# Fitting a helical minibinder to the loops of an OsmC family peroxiredoxin

Loops pose an awkward chemical problem for a binder. Their greasy side chains can be covered, but they sit among charged groups and exposed backbone that give up water when buried. This site, on a bacterial OsmC family peroxiredoxin, has that mixed character, and the binder was a small helical protein of 71 residues.

Target sequence: MRDRSTTFRWHLRAVTRDARKTTVFARTHQFDAGAPLQFDIEDARISALEYALGGLVADIVGGLQALAKRRRVLVEQVEARIEAELDNALTHLGVVGEQGAPHLENVRVHVYAKSLEEEARVREIWEEMLRRSPLVSTLRRSVNLELRLNVTF

Starting binder: SLEANMTPTERQIARLLRRAARSVVERAPNPKYTKEVQESIPNVRDAFGEKNFPLFLLLLVEAYREWRRRQ

Structure prediction before any mutation:
């Protein structure tokens, strides 16, 4: 048995009775996801893909704010927008003749930080946050991840 | 023009539906693919929703006419 003194394991559970709704349980909380991939903008649920992208954005926005607090740099508001491109989406749907793995190729996150602090100070925190982010570190291995910070005020 | 009035999202949906329609039409004449062709149609309807499905049907006709011209 190998000692992994710095490794931590998370446990989640998911249950579905049909493809339209999956309930995911994390500790004492839960959320519902719709289909893994959905193109209908009027669909009632957030898709699994959208939850994954939301997790990345939350990691970046929350990570910046948390690190700024630890460094005693005041950031009044952090806002972000994310765009993602998925290749081979029709393969996921099983459309006849479509091939290739359905995968995210380009992911772009634009972050807007409102702060009276010097821009260079905020950017220093941003760069450190990116180096420490578990989701940025993970996804950077597999997708083209473009991350931009605009400091305003 | 119709494309000039589409949002960027609507154009992306149309592009995907057109590609799906071409893939279906290309394979529909070959009985080897009958089951997969038949399954593709409801899969498209489910993933794109009822409001987009009539466009898919129109794009099937468009794809069929293109395919016929190449024969």
């Amino acid at each position: 048995m190998r000692d992994r003194s710095t490794t931590f394991r998370w446990h989640l559970r998911a249950v579905t009775r049909d493809a339209r709704k999956t309930t995911v349980f994390a500790r004492t909380h839960q959320f519902d996801a719709g289909a893994p991939l959905q193109f209908d903008i009027e669909d009632a649920r957030i898709s699994a893909l959208e939850y994954a992208l939301g997790g990345l954005v939350a990691d970046i926005v929350g990570g910046l704010q948390a690190l700024a607090k630890r460094r005693r740099v005041l950031v009044e508001q952090v806002e972000a927008r994310i765009e993602a491109e998925l290749d081979n989406a029709l393969t996921h749907l099983g459309v006849v003749g479509e091939q290739g793995a359905p995968h995210l190729e380009n992911v772009r996150v634009h972050v807007y930080a409102k702060s009276l602090e010097e821009e260079a100070r905020v950017r220093e925190i941003w760069e450190e946050m990116l180096r420490r982010s578990p989701l940025v570190s993970t996804l950077r291995r597999s997708v083209n991840l473009e991350l931009r910070l605009n400091v305003t005020f | 023009s119709l494309e000039a009035n589409m949002t960027p999202t609507e154009r992306q949906i149309a592009r995907l539906l057109r590609r799906a329609a071409r893939s279906v039409v290309e394979r529909a004449p070959n009985p080897k693919y009958t089951k997969e062709v038949q399954e593709s149609i409801p899969n498209v309807r489910d993933a794109f929703g009822e409001k987009n499905f009539p466009l898919f049907l129109l794009l099937l006709v468009e794809a069929y006419r293109e395919w016929r011209r190449r024969q």

All structures and binding changes described here are a computational model's predictions, not experimental observations.

On the target, one loop runs from Gln38 to Glu42 and includes Phe39, Asp40 and Ile41. Another runs from Gly94 to Glu98 and includes Val95 and Val96, just after the helical Leu90 and Leu93. The binder faced them with helix 1, helix 2 and the loop following helix 2.

A script chose the changes, all in the binder, and applied each set to the baseline, meaning the best design so far. Because changes came in groups, the explanations are inferences.

## The end of helix 2 and the target's two loops

Trial 1, Ala47Val + Lys51Ile, ranked worse than the starting design. Binder Ala47 had lain against target Leu93 while hydrogen bonding, backbone to backbone, with target Phe39 and Asp40. Lys51, in the binder's loop, had formed a salt bridge with target Glu42. The variant could not be placed with confidence. A branched valine may crowd such a close backbone approach, and isoleucine cannot pair with a carboxylate.

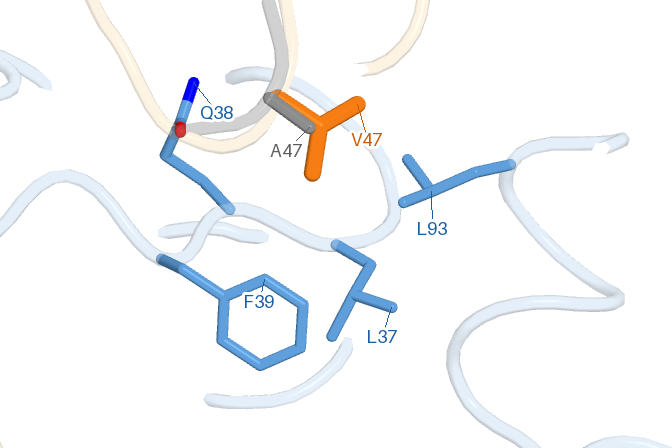
Ala47Val beside target Gln38, Phe39 and Leu93, with the old side chain in gray, the new one in orange and target residues in blue. The close-ups each come from a single predicted structure, whose polar contacts are dashed; the text follows the consensus of the predictions, so the two can differ.

Val37Gly + Lys51Gln left the ranking essentially unchanged in trial 2, so the baseline stayed. Glycine on helix 2 gave up most of Val37's contact with target Val96, but binder Val24 now met that residue. Gln51 lost the salt bridge, yet still lay against target Glu42 and hydrogen bonded to target Asp40. Both losses may have been offset, suggesting that a neutral polar residue can serve at 51.

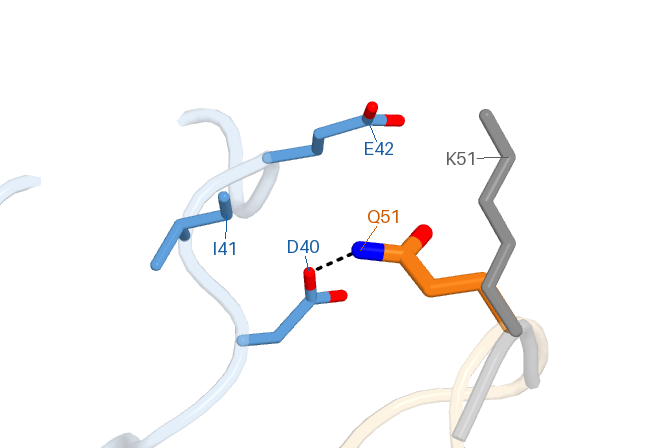
Lys51Gln with target Asp40, Ile41 and Glu42.

In trial 3, Arg27Asp + Val44Thr made binding less likely, by the model, and left no reliable placement. Arg27 on helix 1 had covered target Val96 and Gly97, whereas Val44 on helix 2 only grazed target Val95. Aspartate is short and brings negative charge toward a loop that carries target Glu98. Threonine could also have disturbed the binder's own packing.

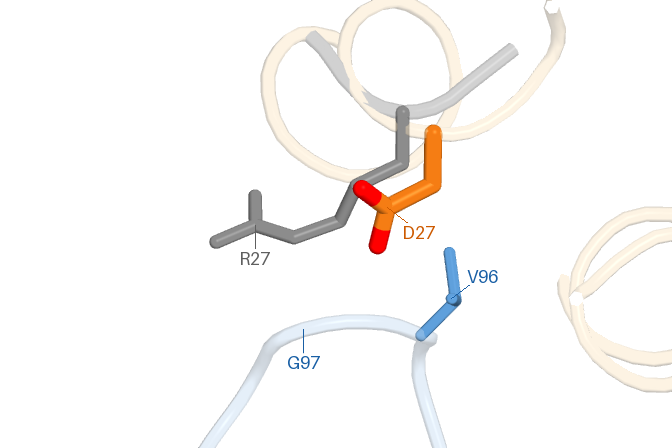
Arg27Asp next to target Val96 and Gly97.

## Around the target's Phe39, Leu90 and Leu93

Trial 4 combined Ala20Lys + Asn43Met + Lys51Ile and ranked worse. Ala20 on helix 1 had sat against target Leu90 and Val95, a nonpolar spot unlikely to welcome a long, charged lysine. Methionine could not reproduce the hydrogen bond from binder Asn43 to the backbone of target Leu93, and isoleucine again removed the charge at 51. With no trustworthy structure, any of these could be responsible.

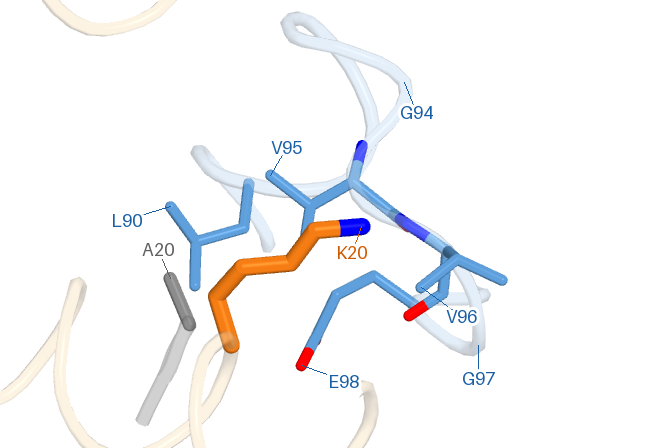
Ala20Lys laid onto the earlier design's pose, near target Leu90, Val95 and Glu98.

The model also judged Ala20Ser + Phe48Glu, trial 5, less likely to bind, and found no convincing binding position. Phe48 on helix 2 had nestled among target Phe39, Leu90 and Leu93. Glutamate would put a charge into that greasy patch, close to target Asp40, while serine would add a hydroxyl to the nonpolar contact at binder position 20.

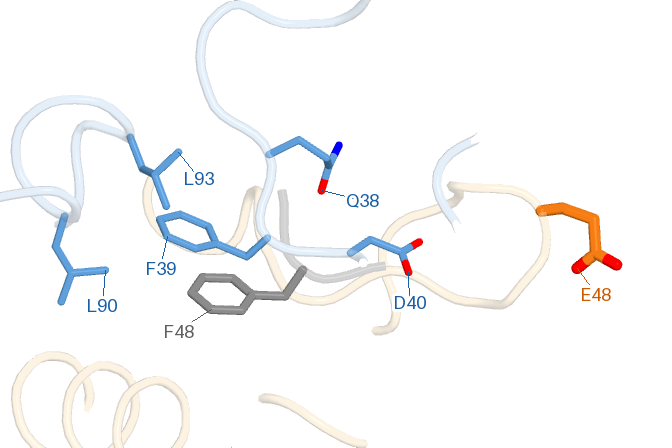
Phe48Glu laid onto the earlier design's pose, among target Phe39, Asp40, Leu90 and Leu93.

With Leu16His + Gly49Ala, trial 6 ranked below the baseline, and its placement was uncertain. Leu16 on helix 1 had leaned on target Phe39, and the more polar histidine may cover that ring less well. Gly49 hardly reached target Asp40, but it lies in the binder's loop, where alanine could restrict the backbone's turn.

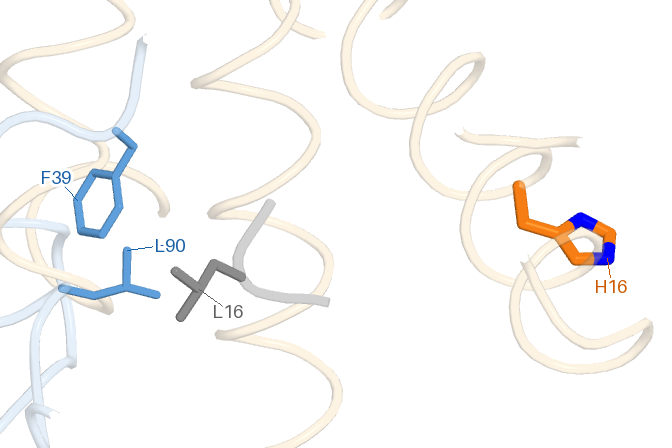
Leu16His laid onto the earlier design's pose, beside target Phe39 and Leu90.

## The flanks at the target's Ile41 and Val96

Trial 7, Glu10Tyr + Tyr33Asp + Glu36Lys, ranked better and became the baseline. Glu10 on helix 1 had made no lasting contact, whereas Tyr10 rested on target Ile41. On helix 2, Asp33 and Lys36 both touched target Val96, as their predecessors had. The added nonpolar contact is a plausible source of the gain, though the rearranged charges may have contributed.

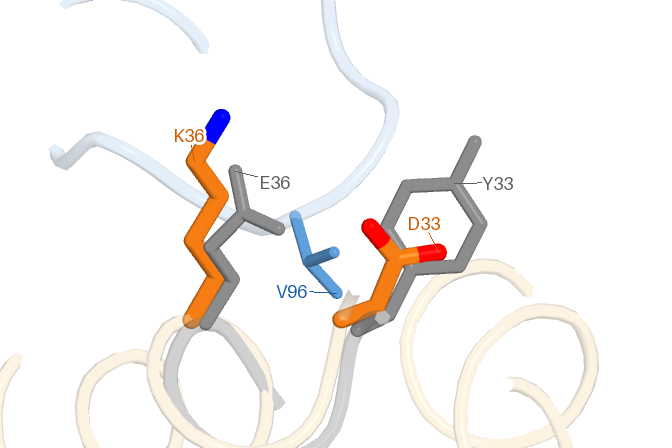
Glu36Lys and Tyr33Asp around target Val96.

## Both helices over the target's leucines and valines

Ala20Phe + Arg27Lys was far less likely to bind in trial 8, by the model, which could not settle on a complex. Phenylalanine matches the greasy character of target Leu90 and Val95, but is probably too large for the space binder Ala20 occupied. Lysine kept the charge at 27 while losing the flat guanidinium group, which may have suited target Val96 and Gly97.

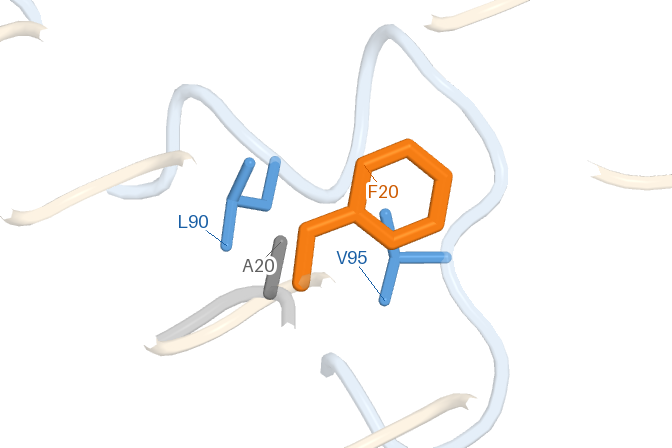
Ala20Phe facing target Leu90 and Val95.

Trial 9 introduced Phe48Tyr + Lys51Arg and ranked far worse, with no dependable structure. Binder Phe48 had been touching target Phe39 and Leu90, where tyrosine's hydroxyl might be buried without a partner. Arginine could in principle have kept the salt bridge to target Glu42, so the earlier contacts offer little explanation on that side.

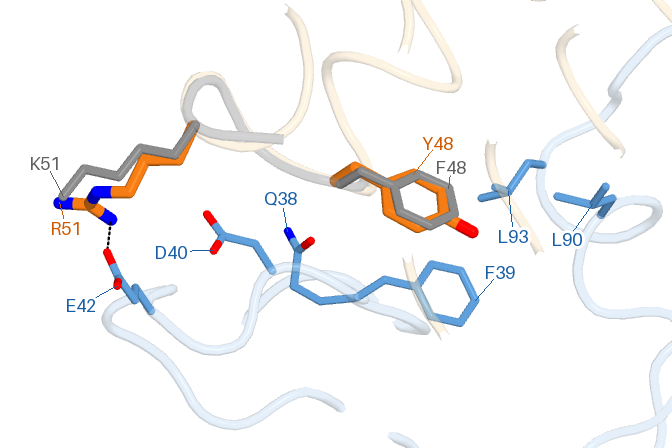
Phe48Tyr and Lys51Arg near target Phe39, Glu42, Leu90 and Leu93.

Asn43Leu + Phe48Tyr, in trial 10, also fell far below the baseline and could not be placed reliably. Leucine has no amide to offer the backbone of target Leu93. Tyr48 appeared in both this loss and the previous one, which casts suspicion on it, although it was never tried alone.

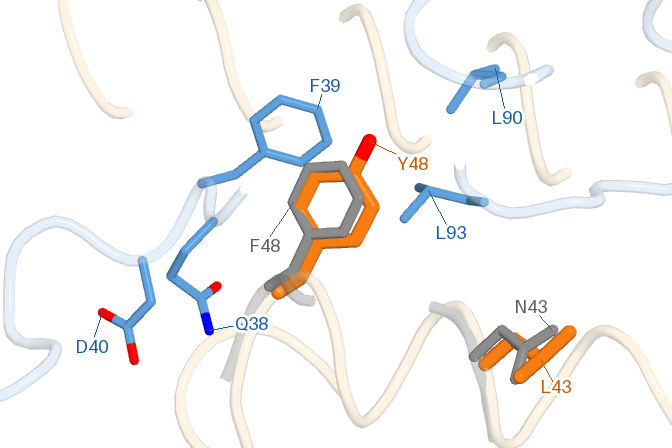
Phe48Tyr and Asn43Leu near target Phe39, Leu90 and Leu93.

## Along the target's Leu93 to Glu98

In trial 11, Ser23Arg + Ser40Thr made binding more likely, by the model, and both were kept. Ser23 on helix 1 had hydrogen bonded to target Glu98. Arg23 formed a salt bridge instead and stretched along target Val95, Val96 and Gly97. On helix 2, Thr40 preserved serine's hydrogen bond to the target Val96 backbone and added packing on Val95, as its extra methyl group would allow.

Nearby, binder Leu16 reached target Leu90 and Ala47 reached target Phe39, while Ala20 lost its contact with target Leu90. Fuller coverage of the loop probably helped.

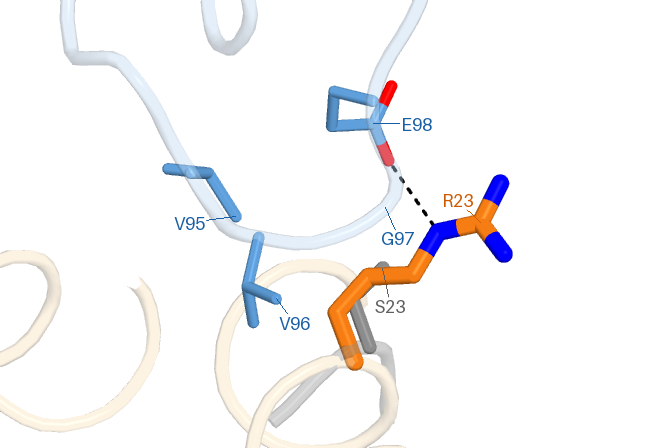
Ser23Arg along target Val95, Val96, Gly97 and Glu98.

Trial 12, Asn43Phe + Phe48Ala, ranked far worse and yielded no credible complex. Phenylalanine at 43 removed the side chain that hydrogen bonded to the target Leu93 backbone, as methionine and leucine had. Alanine at 48 left very little to cover target Phe39 and Leu93.

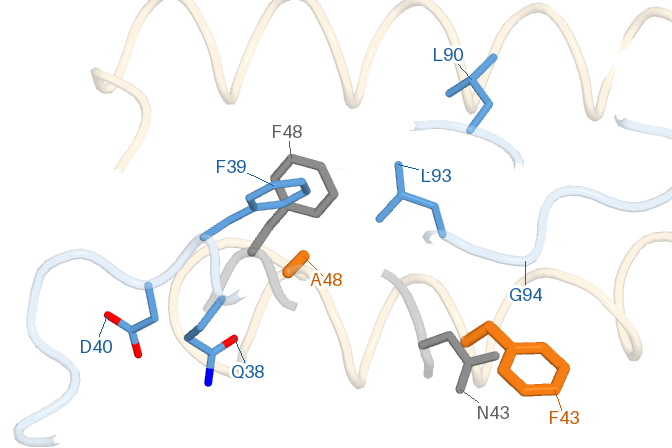
Phe48Ala and Asn43Phe near target Phe39, Leu90, Leu93 and Gly94.

Arg23Asn + Lys36Gln ranked better in trial 13 and gave the next baseline. Asn23 surrendered the salt bridge but hydrogen bonded to both target Glu98 and the backbone of target Val96, while still packing on that valine. Gln36 also stayed against it and added a hydrogen bond to the target Gly94 backbone. Binder Phe48 regained target Leu90, and Ala20 eased away from target Val95.

Amides can both donate and accept hydrogen bonds, so they may suit this exposed backbone better than long cationic side chains.

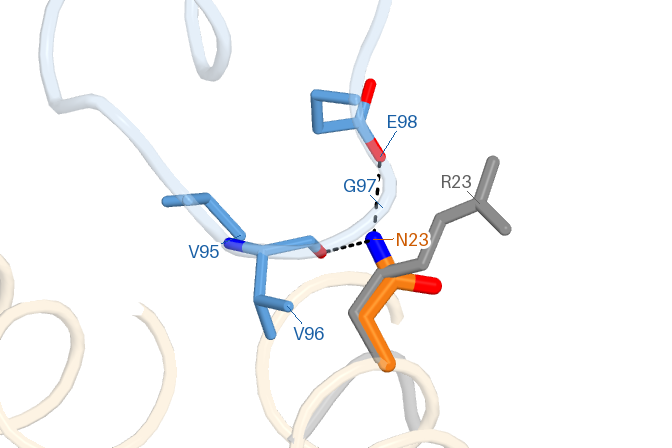
Arg23Asn beside target Val95, Val96, Gly97 and Glu98.

## The faces toward the target's Phe39 and Leu90

By the model, Asp46Ser + Ala47Ile was far less likely to bind in trial 14. Binder Asp46 had only brushed target Gln38, and serine made no lasting contact. Ile47 lost alanine's packing and backbone hydrogen bond with target Phe39, lying against target Leu93, Gly94 and Val95 as the binder shifted.

Binder Thr9 and Ile13 now met target Phe39, and Ala20 met target Leu90. However, Arg19 lost its salt bridge to target Glu98, and Asn23 lost its bond to the target Val96 backbone. The new packing apparently did not repay the polar losses.

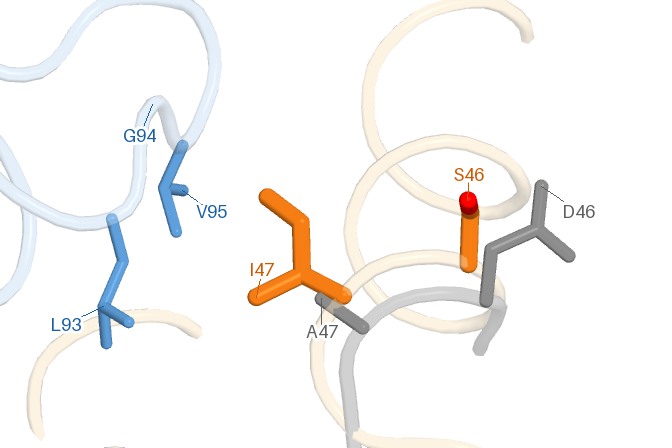
Ala47Ile and Asp46Ser, with the old binder laid onto the new pose, near target Leu93, Gly94 and Val95.

Trial 15 brought Leu16Asp + Arg19Ile + Asp33Gln and a far worse ranking. Asp16 no longer touched target Phe39 and set a carboxylate against target Leu90. Ile19 on helix 1 kept contact with that leucine but lost the salt bridge to target Glu98. Gln33 still met target Val96, while binder Phe48 lost target Leu93. The two helix 1 changes seem the likelier culprits, since each removed a chemical match.

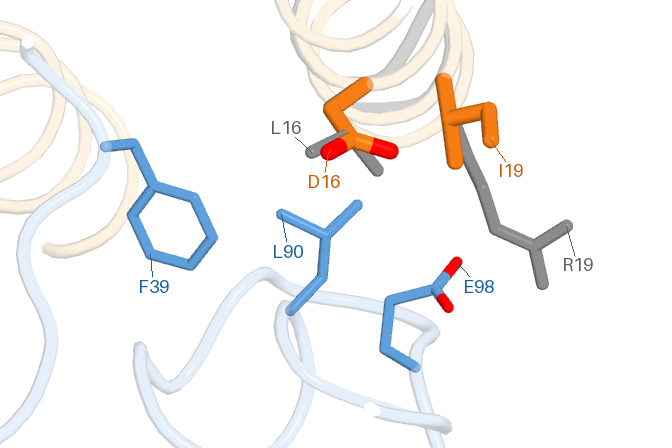
Arg19Ile and Leu16Asp with target Phe39, Leu90 and Glu98.

Ala20Ile + Ala47Ile ranked far worse in trial 16. Ile20 packed against target Leu90 and Val95, which alanine had by then only skimmed. Ile47 retained target Phe39 and Leu93 and made backbone hydrogen bonds to target Phe39 and Asp40. The only contact lost was between binder Phe48 and target Leu90, so the contacts do not explain so large a drop. Crowding is possible, as every variant that enlarged either alanine lost ground.

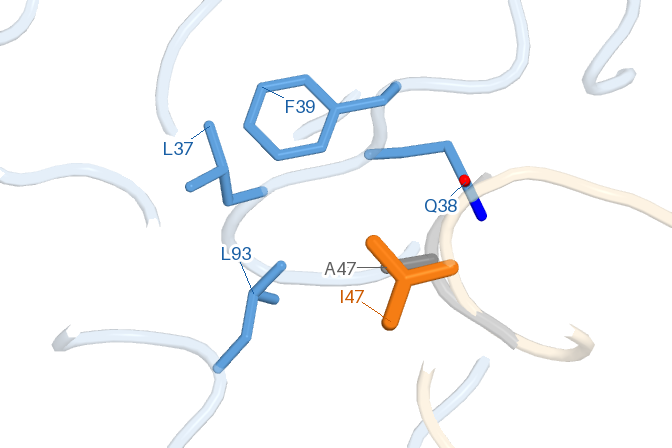
Ala47Ile beside target Gln38, Phe39 and Leu93.

Trial 17, Thr9Glu + Phe48Val, was more likely to bind, by the model, and was carried forward. Glu9, like threonine, scarcely touched target Ile41. Val48 only grazed target Phe39 and Asp40, giving up the ring's packing on target Phe39, Leu90 and Leu93. Binder Leu16 also lost target Phe39, and Ala47 lost its backbone bond to it.

In exchange, binder Ile13 settled on target Phe39 and Ile41, and Tyr10 hydrogen bonded to target Glu42. A smaller hydrophobic residue at 48 may have let helix 1 engage this loop. The ring was therefore dispensable, and the earlier Phe48Ala result may reflect too small a replacement or its partner, Asn43Phe.

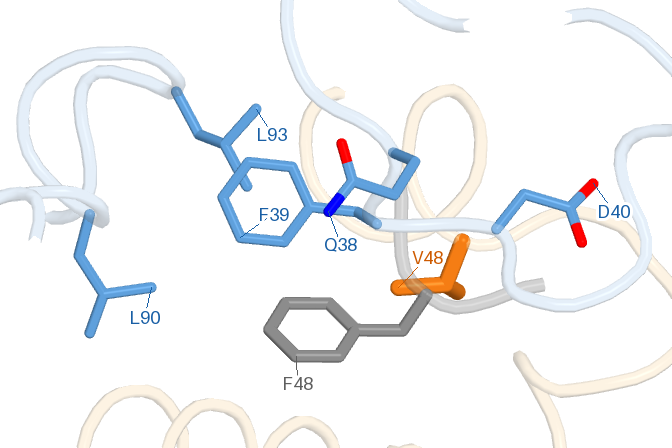
Phe48Val among target Phe39, Asp40, Leu90 and Leu93.

## The rim at the target's Val96 and Glu98

Asn23Ser + Gln36Asn dropped trial 18 far down the ranking, with no confident placement. Both changes kept a polar group but shortened its reach, putting at risk the hydrogen bonds to target Glu98 and to the Gly94 and Val96 backbone. Serine had been workable at 23 in the starting binder, so the loss may depend on Asn36 or on the changes accumulated since.

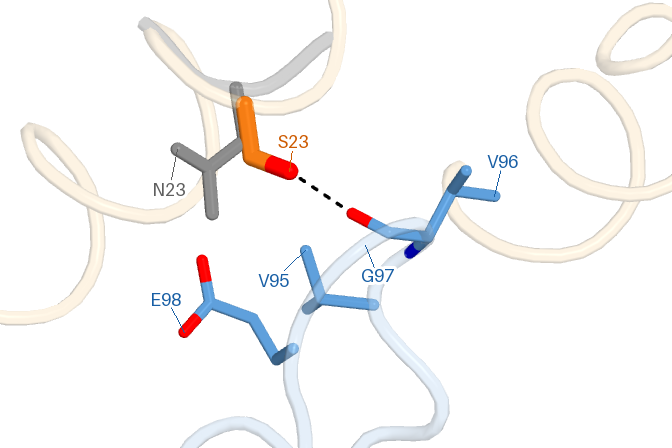
Asn23Ser next to target Val95, Val96, Gly97 and Glu98.

In trial 19, Arg19Lys + Arg27His + Thr34Arg ranked better and was kept. Lys19 preserved the packing on target Leu90 and the salt bridge to target Glu98. His27 covered target Val96 and Gly97, where arginine had by then touched only the valine. Position 34 on helix 2 made no lasting contact before or after. Binder Leu16 regained target Phe39, and Ala20 regained target Leu90. Histidine's flat ring may fit this loop well, though none of the changes was isolated.

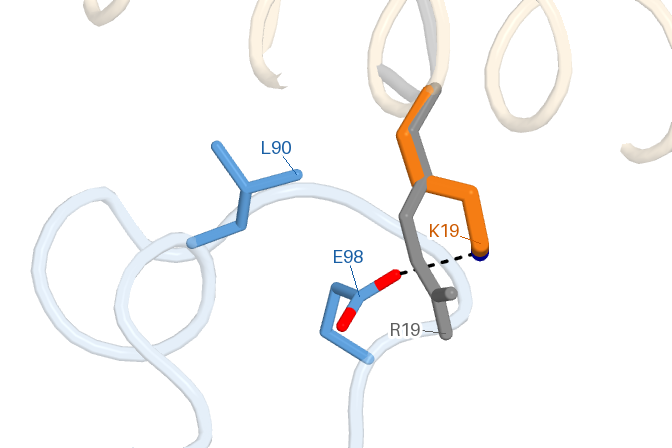
Arg19Lys with target Leu90 and Glu98.

## What this target wants from a binder

The trial 19 design was the best overall. It ranked far better than the start, and its interface was predicted with confidence.

Final binder: SLEANMTPEYRQIARLLRKAARNVVEHAPNPKDRKQVQETIPNVRDAVGEKNFPLFLLLLVEAYREWRRRQ

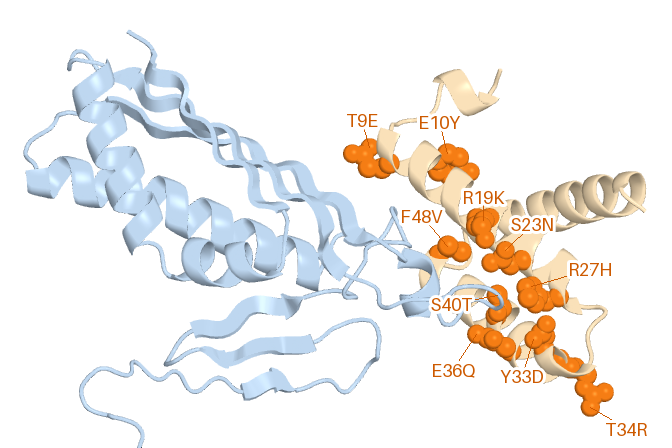
The final complex, with the target in pale blue, the binder in pale orange and side chains that differ from the start as orange spheres.

The predictions favor nonpolar cover spread across several binder residues: Tyr10 on target Ile41, Ile13 and Val48 on target Phe39, and Leu16 on target Phe39 and Leu90. They favor alanine at binder positions 20 and 47, the first against target Leu90 and Val95, the second close enough for a backbone hydrogen bond to target Asp40.

Along the target's Leu93 to Glu98 stretch, they favor polar side chains that reach the backbone. Binder Asn43 bonded to target Leu93, Gln36 to target Gly94, and Asn23 and Thr40 to target Val96. Binder His27, Asp33 and Val37 completed the packing around that valine. At the edges, binder Lys19 and Lys51 paired with target Glu98 and Glu42, although a variant with glutamine at 51 held its rank.

The predictions argue against enlarging either alanine, putting polar or charged groups at 16 or 48, replacing Asn43 with a hydrophobe, shortening both amides at 23 and 36, or swapping the charges at 19 and 51 for isoleucine. Each warning comes from combined changes, so those that recurred, at binder positions 20, 43, 47 and 48, are the best supported.